# Minibinder substitutions against a Triparma kinesin light chain

Target, kinesin light chain from Triparma (possibly a single domain): MVGALGEENVVTLNTLNQLGTELKDNEELEEARKVLERCLAGREMVLGENHTQTLMTVDILGGVYQKLEDYEKALEYHESVEGD

Starting minibinder: SGRPRRQYEEAAAFFRRVEAEQRRRGSPPPAIARRLRYVEYALEVLKRALKKAEAGEPDPAPIRRSAKRLLRYVARLKRLLAQ

All structures and binding effects described here were computed, not measured.

## 1. E44A/R69M

This mutant removed a charge from each of binder helices 2 and 3. The starting design had no reliable pose, so neither E44 nor R69 had an identifiable partner. Predicted affinity was lower, and the start remained the running best. The mutant could not be placed with confidence either, leaving no contacts to explain the result.

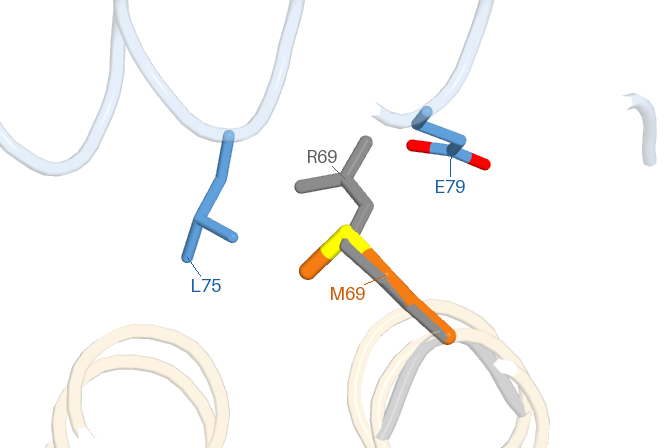
R69M near target L75 and E79, with the old binder laid onto the new pose, the old side chain in gray, the new one in orange and target residues in blue. In every panel, a dashed line is a polar contact in that particular model; the text follows the consensus of the predictions, so the two can differ.

## 2. Y38M/E44K

Binder Y38 and E44, both on helix 2, likewise had no assignable contacts. Computed binding went up, and the mutant became the running best. It had a defined pose, with M38 against target L75, H78 and E79, and K44 against target Y71. Flexible methionine may have fitted that surface, and reversing the charge at 44 may have suited an acidic target, but the two effects could not be separated.

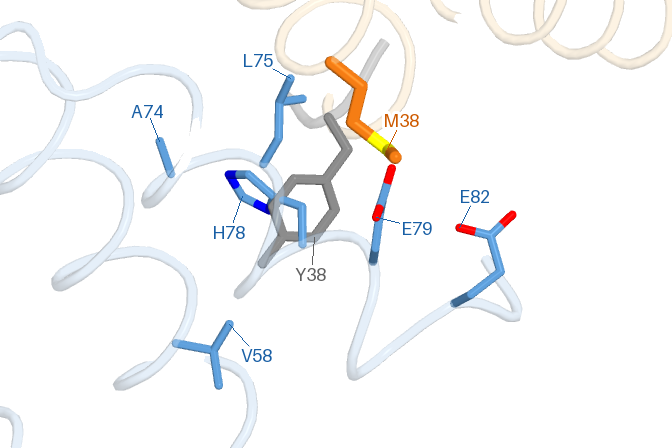
Y38M with target V58, A74, L75, H78, E79 and E82.

## 3. P62K/Y73H

On binder helix 3, P62 had no consistent partner, while Y73 lay against target L75 and E79 and hydrogen-bonded to the latter. The mutant outperformed the running best in silico, and both substitutions were kept. K62 formed a salt bridge with target E72, and H73 retained the packing and hydrogen bond with E79 while leaving L75. Removing a helical proline or shrinking the ring at 73 could have helped; the new bridge was not necessarily the cause.

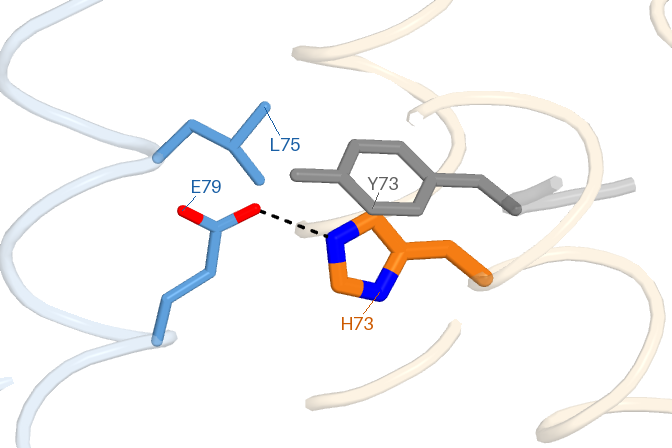
Y73H with target L75 and E79.

## 4. Y41L

Binder Y41, on helix 2, hydrogen-bonded to target Q66 and rested against Q66, Y71, A74, L75 and H78. The leucine mutant was predicted to bind better and was carried forward.

L41 gave up the hydrogen bond and H78 but kept the other packing. Elsewhere, binder R34 gained a salt bridge with target D59, and binder M38 lost touch with target E79. A compact aliphatic side chain probably fitted this largely hydrophobic patch better than a ring, allowing the helix to settle differently.

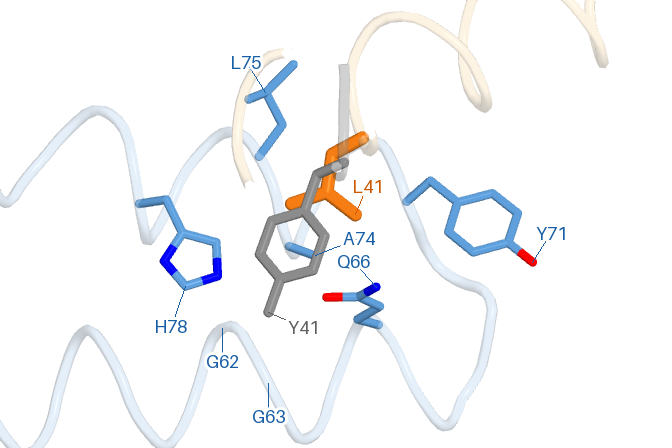
Y41L with target G62, G63, Q66, Y71, A74, L75 and H78.

## 5. K62R/R69Y

Binder K62 paired with target E72, while R69, also on helix 3, bridged target E72 and E79 and leaned on L75. Computed binding went down sharply, so neither substitution was kept.

R62 still paired with E72, but Y69 found no stable partner. Binder M38 regained target E79 and lost E82, binder R76 gained a bridge to target E82, and binder R34 left target V81. Losing the positive charge between the glutamates was a plausible cause, although this pair alone could not establish it.

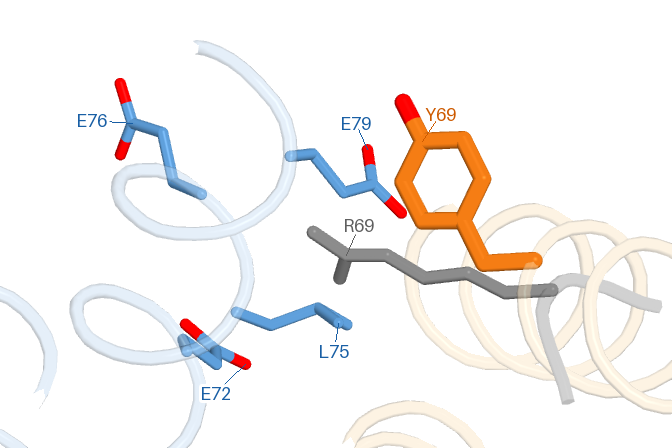
R69Y with target E72, L75, E76 and E79.

## 6. R37N

Binder R37, on helix 2, lay against target H78 without forming a salt bridge. With asparagine there, predicted affinity was higher, and the mutant took over as the running best. N37 hydrogen-bonded to target Q66, while binder M38 recovered target E79 and binder R34 lost target V81. The short amide seemed well matched to the nearby glutamine, offering a specific polar contact where arginine had only packed.

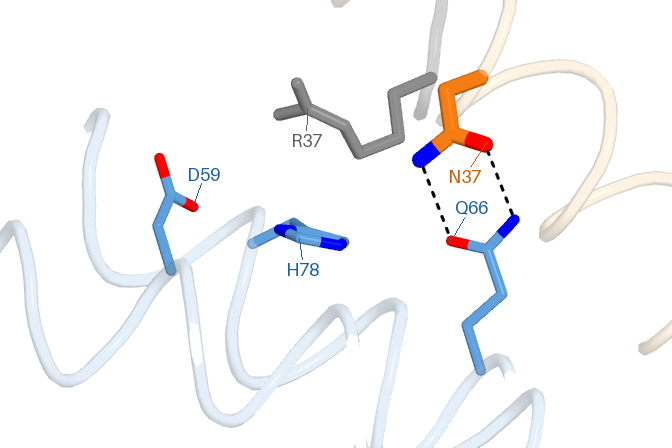
R37N with target D59, Q66 and H78.

## 7. R69Y

This time R69Y was tested alone, replacing the binder arginine that bridged target E72 and E79 and touched L75. The mutant ranked worse and was set aside. Y69 only grazed E79. A neutral ring could not replace the salt bridges, suggesting that this acidic stretch of the target helix favored a long, positively charged partner.

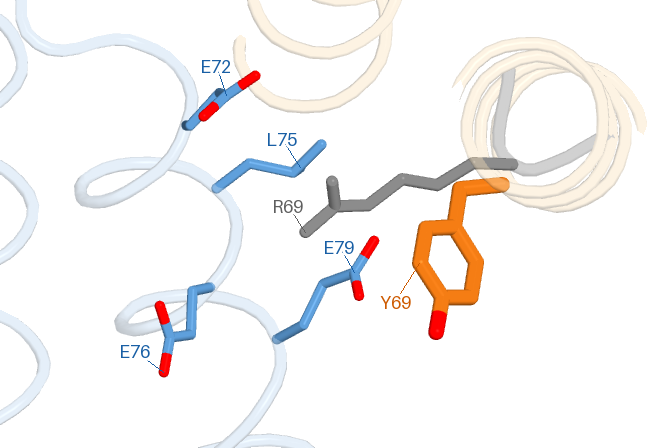
R69Y with target E72, L75, E76 and E79.

## 8. R48Q

Binder R48, on helix 2, hydrogen-bonded to the backbone of target loop residue E69 and packed against target Y71. The glutamine mutant ranked better and became the running best. Q48 kept Y71 but lost the hydrogen bond, and binder R34 stopped packing against target E82. These losses did not explain the gain, though they suggested that the backbone bond was dispensable.

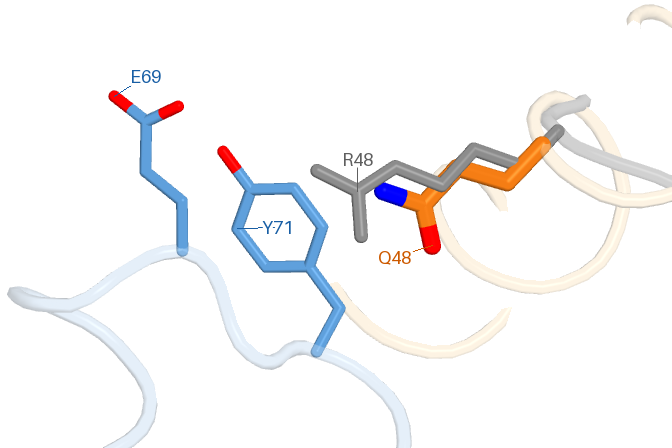
R48Q with target E69 and Y71.

## 9. L41F

In the running best, binder L41 nestled against target Q66, A74 and L75. Phenylalanine in its place was predicted to bind much worse and was rejected. F41 touched Q66, L75 and H78 but not A74, and binder N37 lost its hydrogen bond to Q66. Like the original tyrosine, the ring reached H78, and its bulk probably disturbed the close fit that leucine allowed.

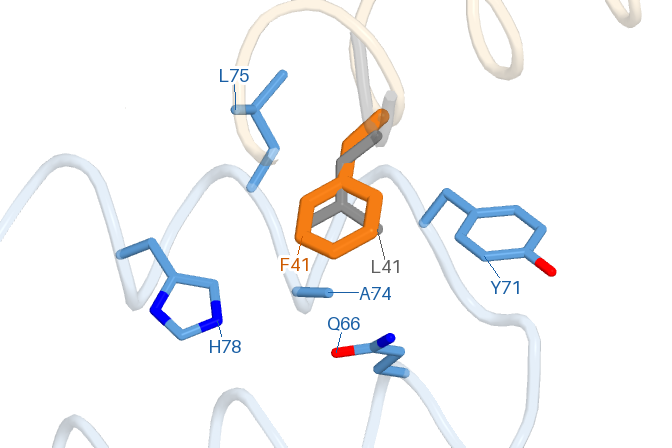
L41F with target Q66, Y71, A74, L75 and H78.

## 10. L41A/R69Y

These substitutions replaced binder L41, which touched target Q66, A74 and L75, and binder R69, which bridged target E72 and E79 and lay on L75. Predicted affinity was far lower, and the running best stood.

A41 reached only L75, and Y69 packed on L75 and E79 without salt bridges. Binder N37 traded its hydrogen bond with target Q66 for packing and a backbone-mediated bond, and binder E40 also bonded to Q66. Binder R34 lost the target H78 backbone, and binder M38 lost L75. The drop exceeded that of R69Y alone on an earlier design, hinting that alanine underfilled the patch.

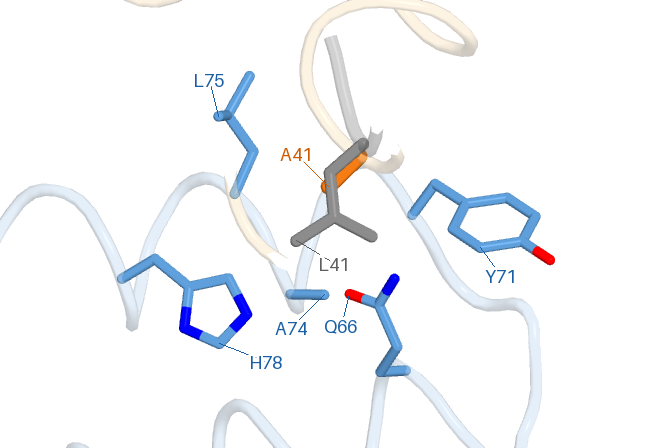
L41A with target Q66, Y71, A74, L75 and H78.

## 11. N37S/M38R

Binder N37 hydrogen-bonded to target Q66, and its neighbor M38 covered target L75, H78 and E79. The mutant underperformed by a wide margin in silico and was discarded.

S37 made no lasting contact. R38 kept L75 and H78 and formed a salt bridge with target E82, while binder R34 lost both its own bridge to E82 and its bond to the H78 backbone. Serine may have been too short to reach Q66, and R38 may have displaced R34; either could have contributed.

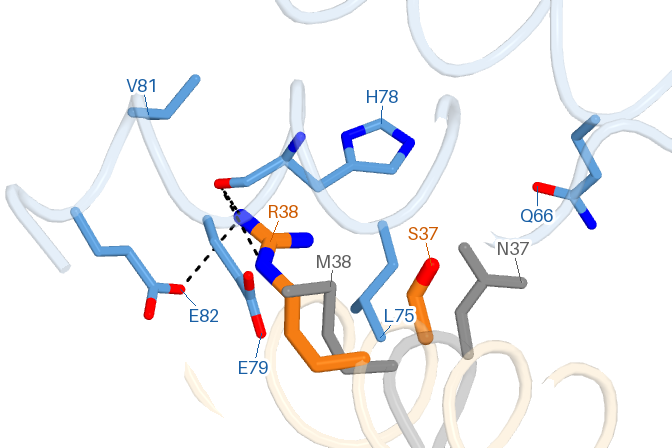
N37S and M38R with target Q66, L75, H78, E79, V81 and E82.

## 12. R35Q/N37R

On binder helix 2, R35 paired with target E82, and N37 bonded to target Q66. Computed binding went down steeply, leaving the running best unchanged. Q35 had no regular partner, and R37 formed a salt bridge with target D59 while binder R34 lost its own. The new bridge thus appeared merely to replace an existing one, as the R35 and N37 contacts disappeared. Arginine had already ranked below asparagine at 37, but the share due to R35Q remained unknown.

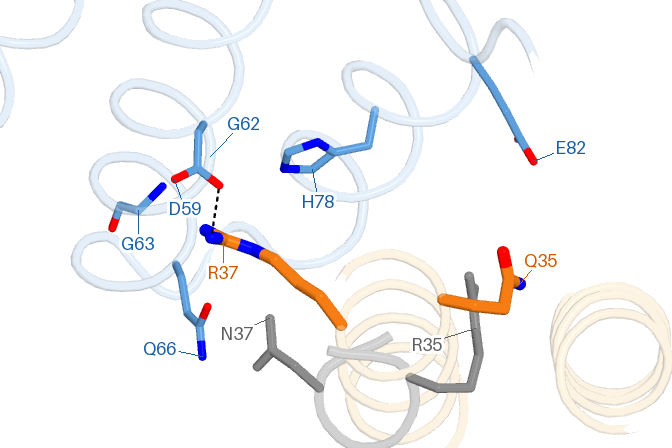
R35Q and N37R with target D59, G62, G63, Q66, H78 and E82.

## 13. K62E

This substitution reversed the charge of binder K62, the helix 3 partner of target E72. Predicted affinity was about the same, and lysine was retained. E62 had no persistent target contact. The K62 bridge therefore seemed to contribute little, perhaps because it was exposed to solvent and binder R69 already engaged E72.

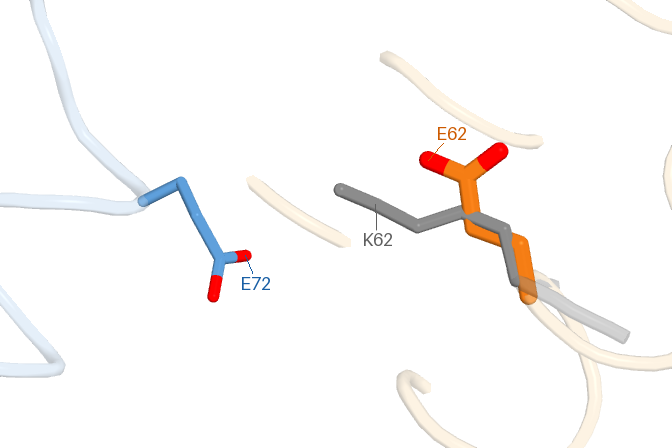
K62E with target E72.

## 14. K62R

Here binder K62, with its bridge to target E72, was replaced by the other strongly basic residue. The mutant ranked about level with the running best and was not adopted. R62 only brushed E72. Position 62 again looked tolerant, which pointed toward R69Y as the main liability in mutant 5, although that pair was tested on an earlier design.

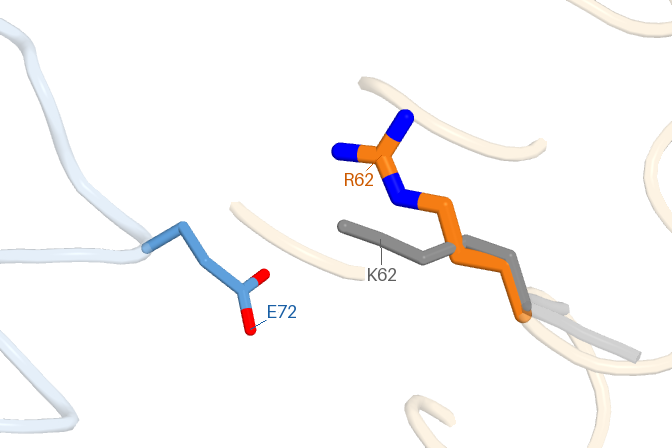
K62R with target E72.

## 15. L41I/K44Q

Binder L41 contacted target Q66, A74 and L75, and binder K44 rested on target Y71. Computed binding was essentially unchanged, so the running best stayed. I41 kept leucine's partners and added Y71, and Q44 still lay against Y71. Unless opposing effects canceled, position 41 accepted another aliphatic residue of the same size, and position 44 did not need a positive charge.

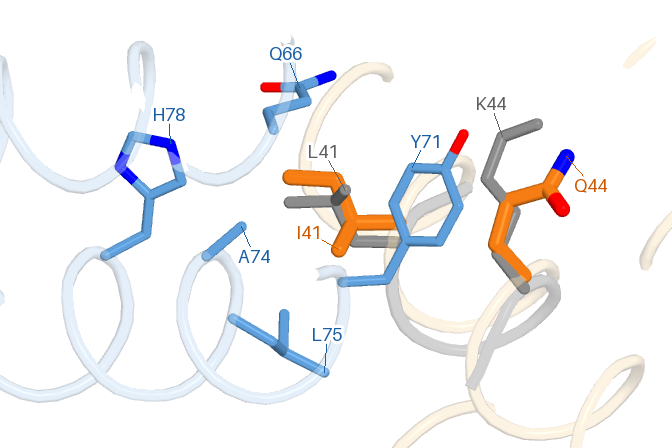
L41I and K44Q with target Q66, Y71, A74, L75 and H78.

## 16. R34K/K62E

Binder R34, on helix 2, bridged target D59 and E82 and hydrogen-bonded to the H78 backbone, while binder K62 paired with target E72. The mutant was predicted to bind worse and was dropped.

K34 only packed against E82, and E62 again had no firm partner. Because K62E alone had made little difference, R34K was the likely cause. Lysine preserved the charge but lacked the broad guanidinium group that can engage several acceptors at once.

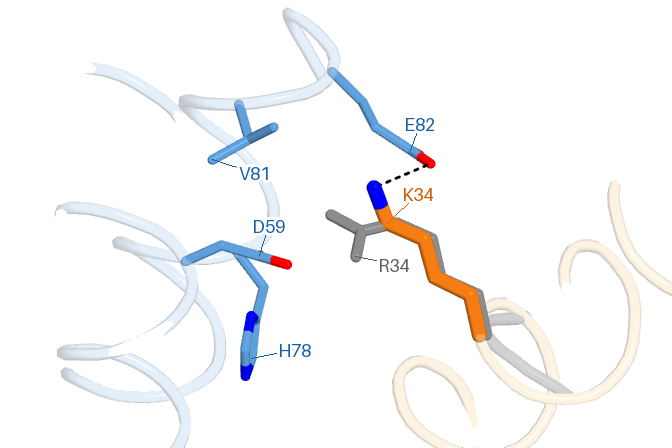
R34K with target D59, H78, V81 and E82.

## 17. L41E

This mutant put a carboxylate in place of binder L41, which sat against target Q66, A74 and L75. Predicted affinity was much lower, and the substitution was not kept. The model no longer yielded a trustworthy pose. Burying a negative charge against a largely hydrophobic patch, on an already acidic target, was probably too costly.

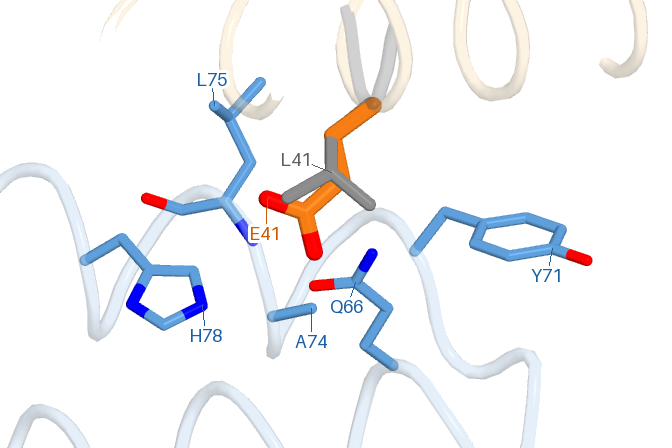
L41E with target Q66, Y71, A74, L75 and H78, with the mutant laid onto the earlier design's pose.

## Final design

The overall best was mutant 8, which carried R37N/Y38M/Y41L/E44K/R48Q/P62K/Y73H. It was predicted to bind far better than the start and had a confidently modelled interface.

Final sequence: SGRPRRQYEEAAAFFRRVEAEQRRRGSPPPAIARRLNMVELALKVLKQALKKAEAGEPDPAKIRRSAKRLLRHVARLKRLLAQ

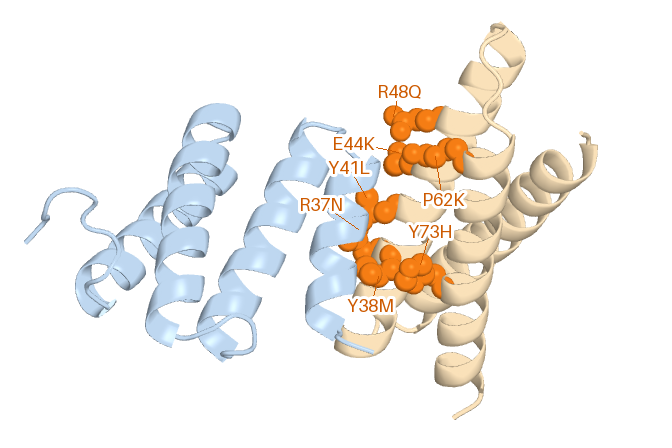
The final complex, with the target in pale blue, the binder in pale orange and side chains that differ from the start as orange spheres.

## What the predictions favor

At the center of the site, the predictions favor a medium-sized aliphatic residue at binder position 41, leucine or probably isoleucine, against target Q66, A74 and L75. Beside it, they favor asparagine at 37 to bond with Q66. Methionine at 38 covers target L75, H78 and E79, though it was never tested alone. Binder K44, V45 and Q48 pack around target Y71, where positive charge appears unnecessary.

Around this core, the acidic residues favor well-placed arginines: binder R34 between target D59 and E82, and binder R69 between target E72 and E79. Other modelled contacts, whose individual value was not isolated, join binder R35 to target E82, binder R76 to target E82 and D84, and binder H73 to target E79. Binder position 62 tolerates either charge.

The predictions argue against aromatic, acidic or probably very small residues at binder position 41, lysine at 34 and tyrosine at 69. They also caution against adding arginine at 37 or 38, where each new salt bridge came with the loss of one that R34 had already made.